Designing a nanobody against a bacterial ferredoxin

The target was a bacterial ferredoxin, one of the small iron-sulfur proteins that carry electrons. Its binding site combined helix, strand and loop residues, many with small or nonpolar side chains and some with polar ones.

Target sequence: MPHSIVTGICEGVADCVSACPVACIHPGPGKNVKGTDWYWIDFATCIDCGICLQVCPVEGAILPEERPDLQKTP

Starting nanobody: QVQLVESGGGMVQPGGSLRLSCAASGFTFSDYYMSWVRRAPGKGPEWVSTIDRKGKNLYYADSVKGRFTISRDNAKNTLYLQMNSLKPEDTALYYCARGAKYDGDEYEEAHWGQGTQVTVSS

Predicted complex (target, then binder):
Amino acid sequence: MPHSIVTGICEGVADCVSACPVACIHPGPGKNVKGTDWYWIDFATCIDCGICLQVCPVEGAILPEERPDLQKTP
Amino acid sequence: QVQLVESGGGMVQPGGSLRLSCAASGFTFSDYYMSWVRRAPGKGPEWVSTIDRKGKNLYYADSVKGRFTISRDNAKNTLYLQMNSLKPEDTALYYCARGAKYDGDEYEEAHWGQGTQVTVSS
């Protein structure tokens, strides 16, 4: 299953973007509810490697499952 | 122009070892996460290992932990993968992959090399 970014918890760190080997993680427009940049995972391109979860310093910002309900445009 | 050139693949028997190299040019190598990704015949890409910019944090797929070692030499612009205790299921085309980069203004996409073939057969 692809990974998901919980866009309301993301804090704009972007280590997930930098670490992704398939470039499935992209910046979203504007700011999220925390007033920070936010990112989203293209589920179709994600290879479910989990590196994004391992490098993200924000607890709960990335889940090891496909959650379109939590990866909403803020 | 970004270039990633993998080498060191070949044919080995189960239990054997290989060391892959990836020569990088056309970008500041030390600014990027680097990964190995492999593609077995008829299969989609499978992540193998990732190393951070400074080579401090190393990450491995469960299937290769304890057998493979990722490393980098930022002075030589080279990424390495030492593969020990090779199994038939390690047979694949192995790609060197440069991670993406986003600085709040520009988005640089990830890049892959052409791959180097590793074949493990009895």

Residues were numbered sequentially along each chain, without an antibody numbering scheme. On the target, the site took in much of the stretch from A14 to P27, together with D37, Y39, I47, C49, I51, Q54 and V55. All structures and binding outcomes were computed predictions, with no experimental measurement behind them. Each round mutated the best design so far, called the incumbent, and was judged against it.

Round 1 made the mutation G99->Y in the binder's CDR3, and predicted binding was far weaker. The glycine had only grazed target S18 and C20, and with tyrosine the binder could not be placed reliably on the target. Glycine has no side chain, so a ring probably needed room that was not available.

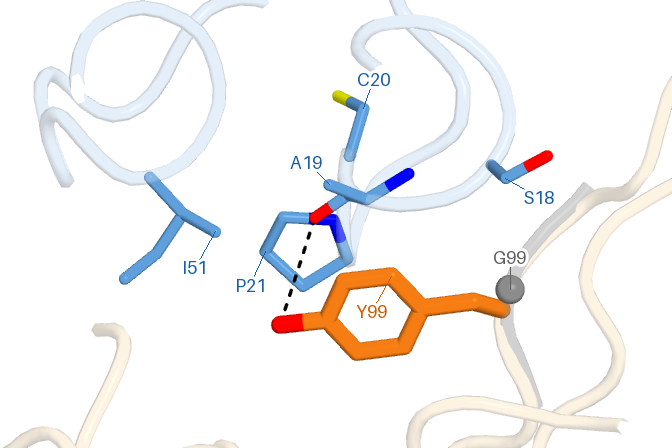
G99->Y, with the old residue in gray, the new one in orange, and target S18, A19, C20, P21 and I51 in blue. Throughout, dashed lines are the polar contacts of just the one model drawn; the discussion ignores those that don't recur across predictions.

Round 2 tried G99->M, which was predicted to destabilize the complex severely. The light contact with target S18 and C20 again gave way to an uncertain binding arrangement. Since a flexible chain fared as poorly as a rigid ring, the likely problem was bulk itself, or the loss of a backbone shape that glycine allows.

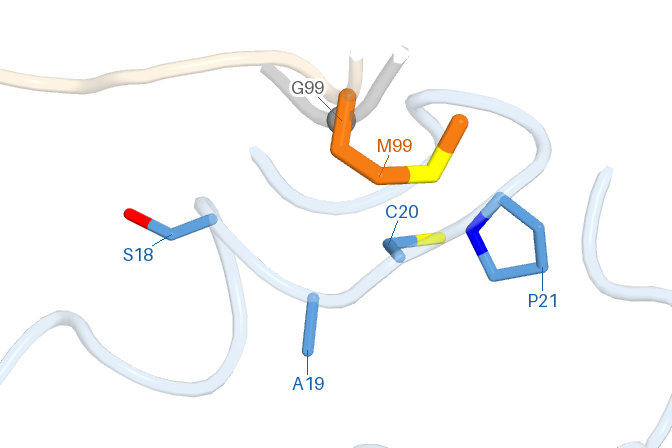
G99->M beside target S18, A19, C20 and P21.

Round 3 paired A97->V with Y102->N in CDR3, and the modelled interaction got weaker. Valine rested against target P21, which alanine had hardly reached. Asparagine, however, exchanged the tyrosine's packing on target P27 and Y39 for a hydrogen bond to Y39. Losing the ring may have outweighed the gains, but the two mutations were not tested separately.

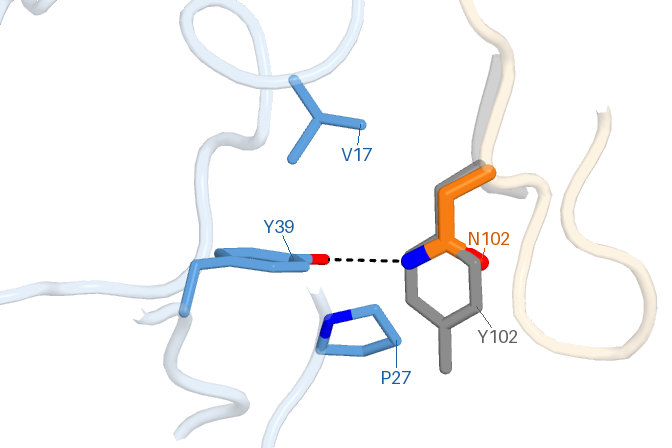
Y102->N near target V17, P27 and Y39.

Round 4 combined Y33->M in CDR1 with R53->N in CDR2, leaving predicted binding about the same. Methionine covered target S18 and A19 as tyrosine had, while asparagine lost the arginine's hydrogen bond to S18. Elsewhere, binder W47 and W112 gained packing on target P21, W112 also reached V22, and binder Y107 lost its hydrogen bond to the target's I25 backbone. These changes may have balanced out, and the starting design remained the incumbent.

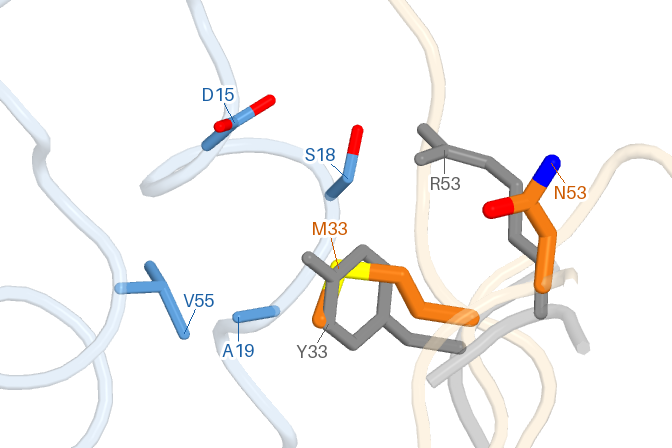
Y33->M and R53->N with target D15, S18, A19 and V55.

In round 5, Y33->Q gave a design expected to be a much weaker binder. The tyrosine had lain against target S18 and A19, whereas the glutamine variant had no dependable placement. Methionine, similar in size, had been tolerated in the previous pair, which suggested that the polar amide was the difficulty.

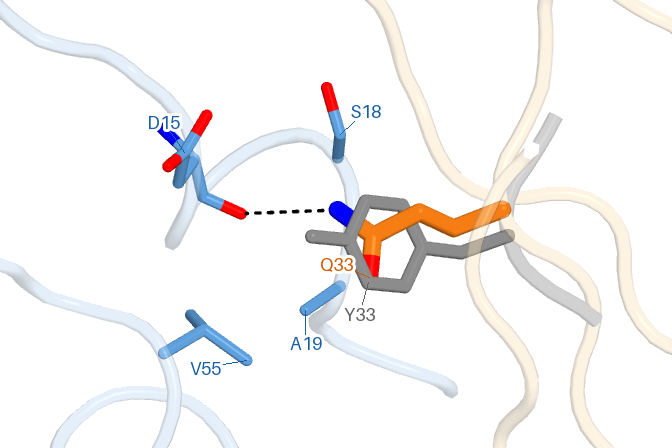
Y33->Q near target D15, S18, A19 and V55.

Round 6 introduced Y102->W, and predicted binding was stronger. Tryptophan lay against the same target residues as tyrosine, P27 and Y39. Proline and tyrosine rings are both good partners for an aromatic face, and the broader indole probably covered them more fully. The design with W102 became the incumbent.

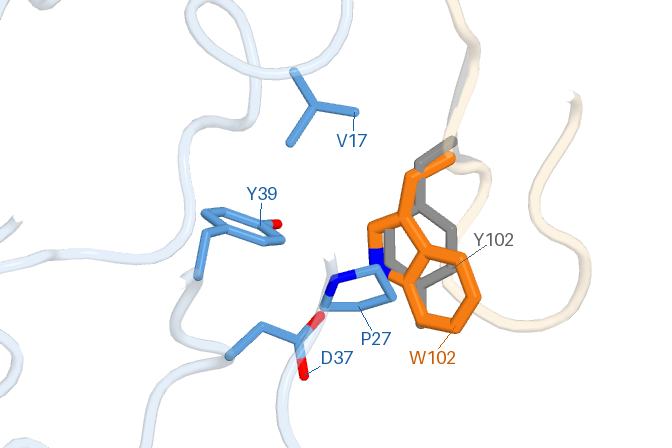
Y102->W with target V17, P27, D37 and Y39.

Round 7 changed that residue again, W102->K, and the modelled interaction weakened. Lysine still touched target Y39 but gave up P27. A narrow, charged chain offers less flat surface than an indole, so this result supported the idea that the position needed a ring spanning both partners. W102 was kept.

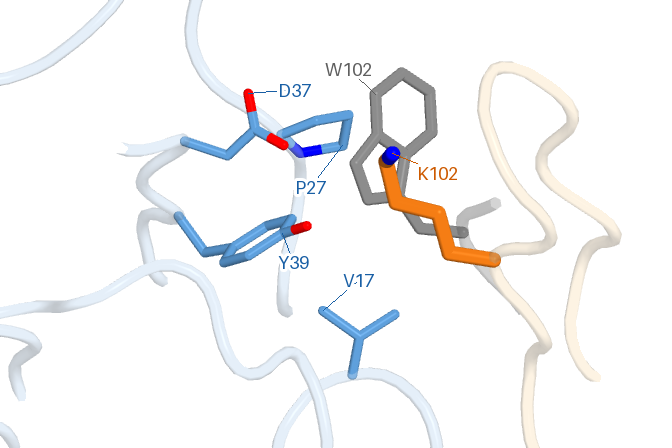
W102->K with target V17, P27, D37 and Y39.

The mutation in round 8, A100->M in CDR3, was predicted to destabilize the complex greatly. In the incumbent, alanine only brushed target V17, S18, C20 and A23. Methionine packed against A23 and formed a backbone-to-backbone hydrogen bond with S18, while binder Y107 gained contact with target H26. These added contacts did not explain the result. Possibly the loop had to strain to accommodate the longer side chain.

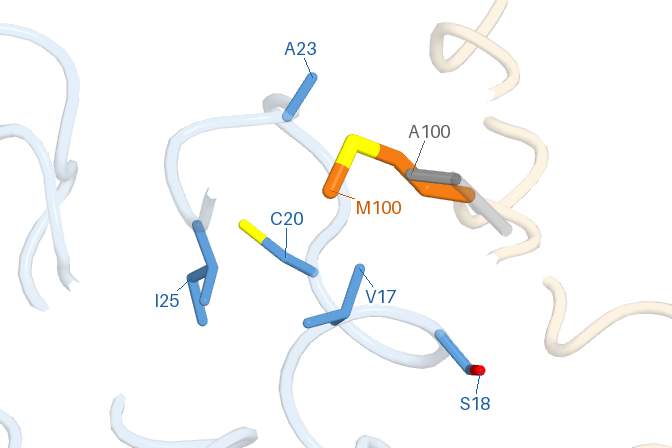
A100->M among target V17, S18, C20, A23 and I25.

Round 9 tested Y59->S in CDR2, and the result was expected to be a weaker binder. Tyrosine had stretched across target I51, Q54 and V55. Serine made only a hydrogen bond to Q54, and binder W47 also lost its contact with I51. A small polar group apparently could not replace broad coverage of this largely nonpolar helix surface.

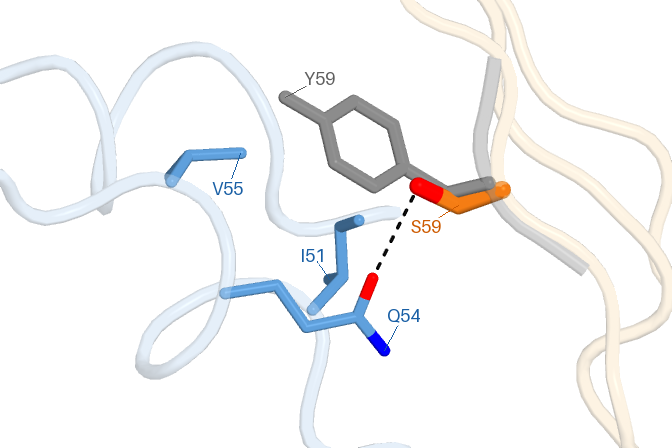
Y59->S beside target I51, Q54 and V55.

Round 10 brought R53->T together with A100->W, and predicted binding fell steeply. Threonine lost the hydrogen bond to target S18, while W100 made backbone hydrogen bonds with S18 and packed against A23. Binder W102 gained contact with target A14 and a hydrogen bond to Y39, and binder Y107 moved from target P27 to A23. Bulk at position 100 may have rearranged CDR3, although this pair did not isolate the cause.

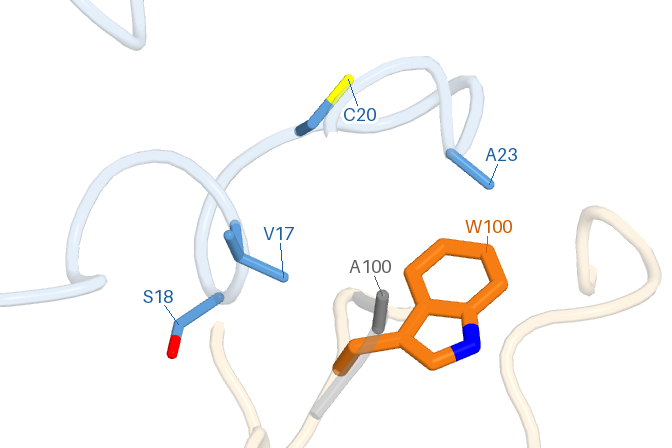
A100->W near target V17, S18, C20 and A23.

With R53->L alone in round 11, the modelled interaction was essentially unchanged. Leucine made no lasting target contact, so the hydrogen bond to target S18 disappeared, as did the one from binder Y107 to the target's I25 backbone. Neither bond seemed to contribute much, perhaps because water can satisfy such groups about as well. The incumbent stayed.

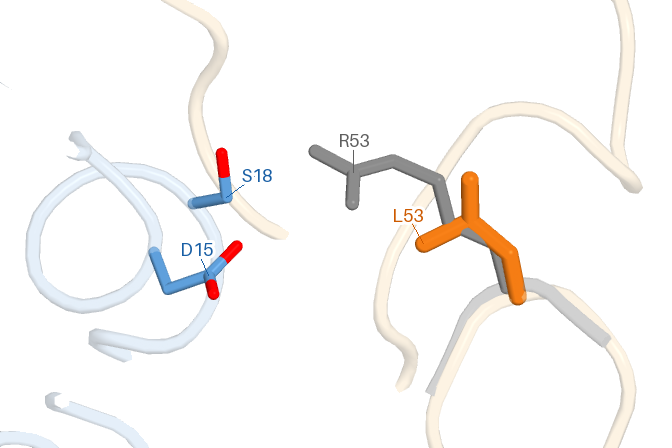
R53->L with target D15 and S18.

Round 12 made Y33->F and R53->S, a pair predicted to stabilize the complex. Phenylalanine kept the packing on target S18 and A19, and serine had no steady partner. Binder W102 gained a hydrogen bond to target D37, while binder Y107 lost its bond to the I25 backbone. A ring without a hydroxyl may have suited the small patch at A19, but the benefit could not be assigned to either mutation alone. Both were carried forward.

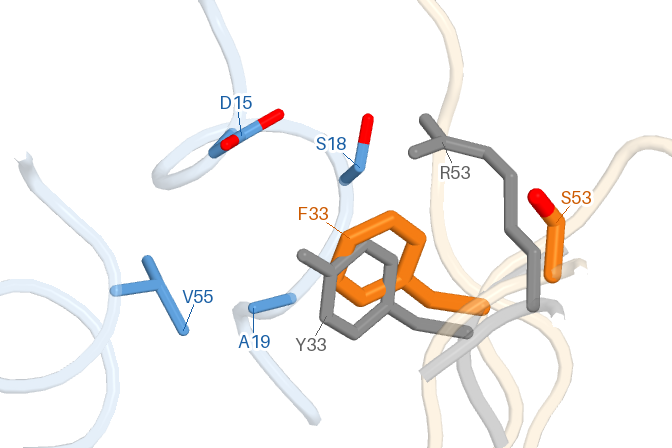
Y33->F and R53->S near target D15, S18, A19 and V55.

In round 13, Y107->L in CDR3 made predicted binding weaker. Both side chains rested on target P27, so the contacts alone did not account for the difference. A flat aromatic ring may simply have fitted the proline better than a branched chain.

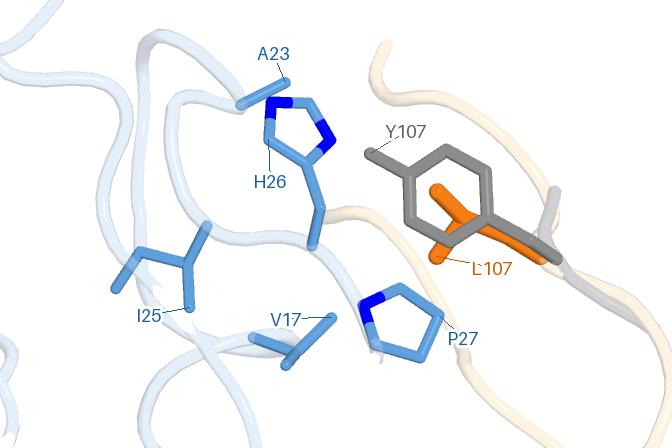
Y107->L with target V17, A23, I25, H26 and P27.

Round 14 tried A100->L, and the modelled interaction got much weaker. Where alanine had skimmed target V17 and S18, leucine pressed against V17 and A23 and formed a backbone hydrogen bond with S18. Meanwhile, binder W47 lost contact with target P21, and binder W102 lost its bond to target D37. A larger residue here appeared to gain local contacts at the expense of the overall fit.

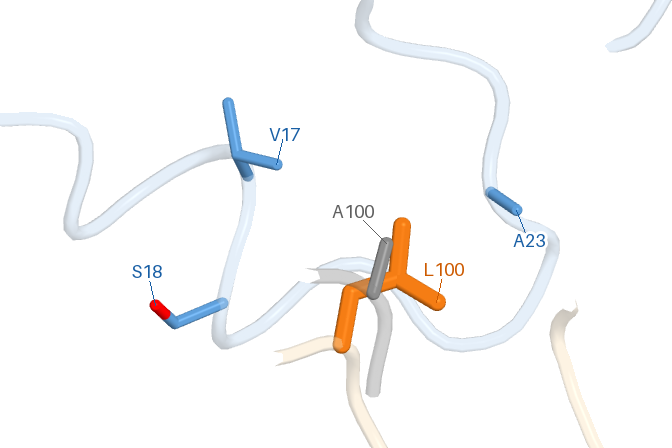
A100->L beside target V17, S18 and A23.

Round 15 placed T50->K in CDR2, giving a design expected to be a far weaker binder. Threonine had sat against target I51, and with lysine no trustworthy arrangement of the complex emerged. A long, charged side chain was probably hard to accommodate beside isoleucine, where it would shed water without gaining an opposite charge.

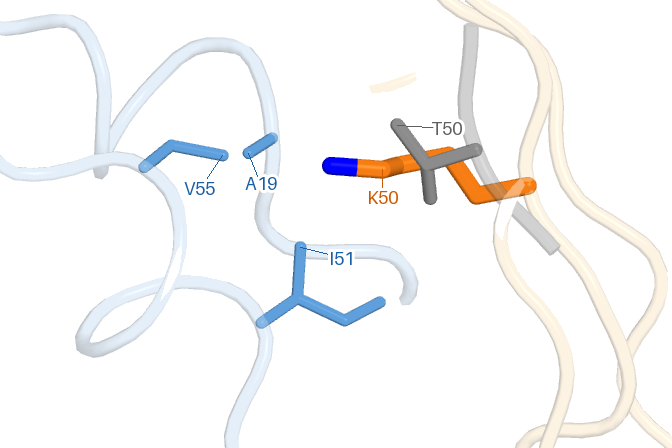
T50->K near target A19, I51 and V55.

Round 16 combined F33->L with Y59->P, and predicted binding was much weaker. Leucine retained the contacts with target S18 and A19. Proline kept only target Q54, losing I51 and V55, and binder T50 also came away from I51. Uncovering the helix was a plausible cause, in line with round 9, though the proline's backbone constraint or the missing ring at position 33 could have contributed.

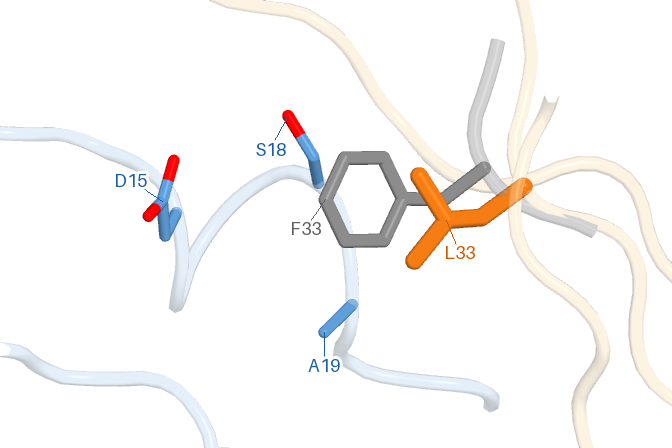
F33->L with target D15, S18 and A19.

In round 17, the CDR3 mutations A100->T and A110->Y were together predicted to destabilize the complex badly. Threonine, like alanine, made only glancing contact with target V17 and S18. Tyrosine packed against target V22 and A23, where alanine had just reached A23. Binder Y107 regained its bond to the target's I25 backbone, but binder W102 lost its bond to D37. These contacts did not clearly explain so large a loss, and either larger side chain might have disturbed the loop.

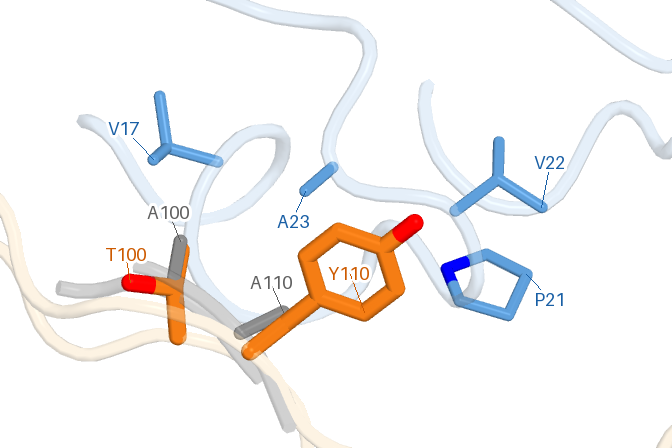
A100->T and A110->Y near target V17, P21, V22 and A23.

Round 18 made T50->L, and the modelled interaction got stronger. Leucine kept the contact with target I51 and extended to A19, while binder W112 gained packing on target V22. Taken with the lysine result, this suggested a hydrophobic space with room for more than threonine, provided the side chain was nonpolar. L50 entered the incumbent.

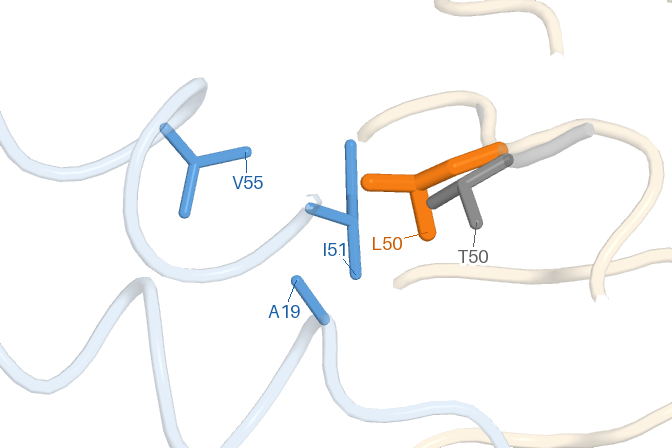
T50->L beside target A19, I51 and V55.

The best design overall carried Y33->F, T50->L, R53->S and Y102->W. It was expected to be a much stronger binder than the starting nanobody, and its interface was modelled with confidence.

Final nanobody: QVQLVESGGGMVQPGGSLRLSCAASGFTFSDYFMSWVRRAPGKGPEWVSLIDSKGKNLYYADSVKGRFTISRDNAKNTLYLQMNSLKPEDTALYYCARGAKWDGDEYEEAHWGQGTQVTVSS

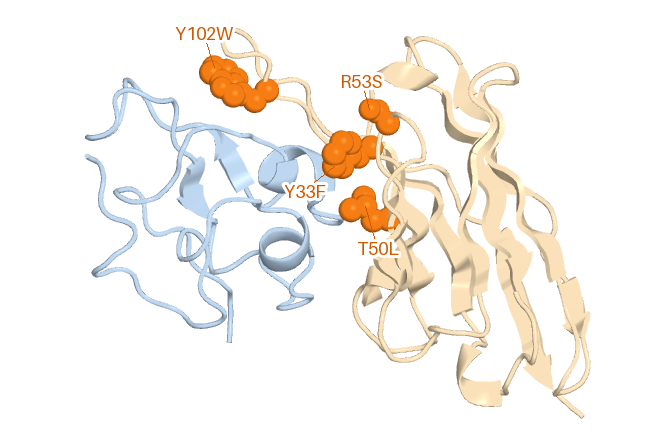
The whole final complex, with the target in pale blue, the binder in pale orange and the side chains that differ from the start as orange spheres.

Against this target, the predictions favored aromatic and nonpolar side chains spread across the site. On the binder, tryptophan at 102 covered target P27 and Y39 and hydrogen bonded to D37, and tyrosine at 107 was preferred to leucine against P27. Leucine at 50 and tyrosine at 59 covered the target helix around I51. Position 33 suited a hydrophobic side chain over target S18 and A19, with phenylalanine doing best when paired with serine at 53, a position that needed no target contact. The binder's framework residues V37, W47 and W112 surrounded target P21, although they were never varied.

The predictions disfavored lysine at binder positions 50 and 102, glutamine at 33, and removal of the rings at 59, 102 and 107. They also strongly favored keeping G99 and A100 small: every design with a larger residue at either position was predicted to bind far more weakly, even when it made new contacts.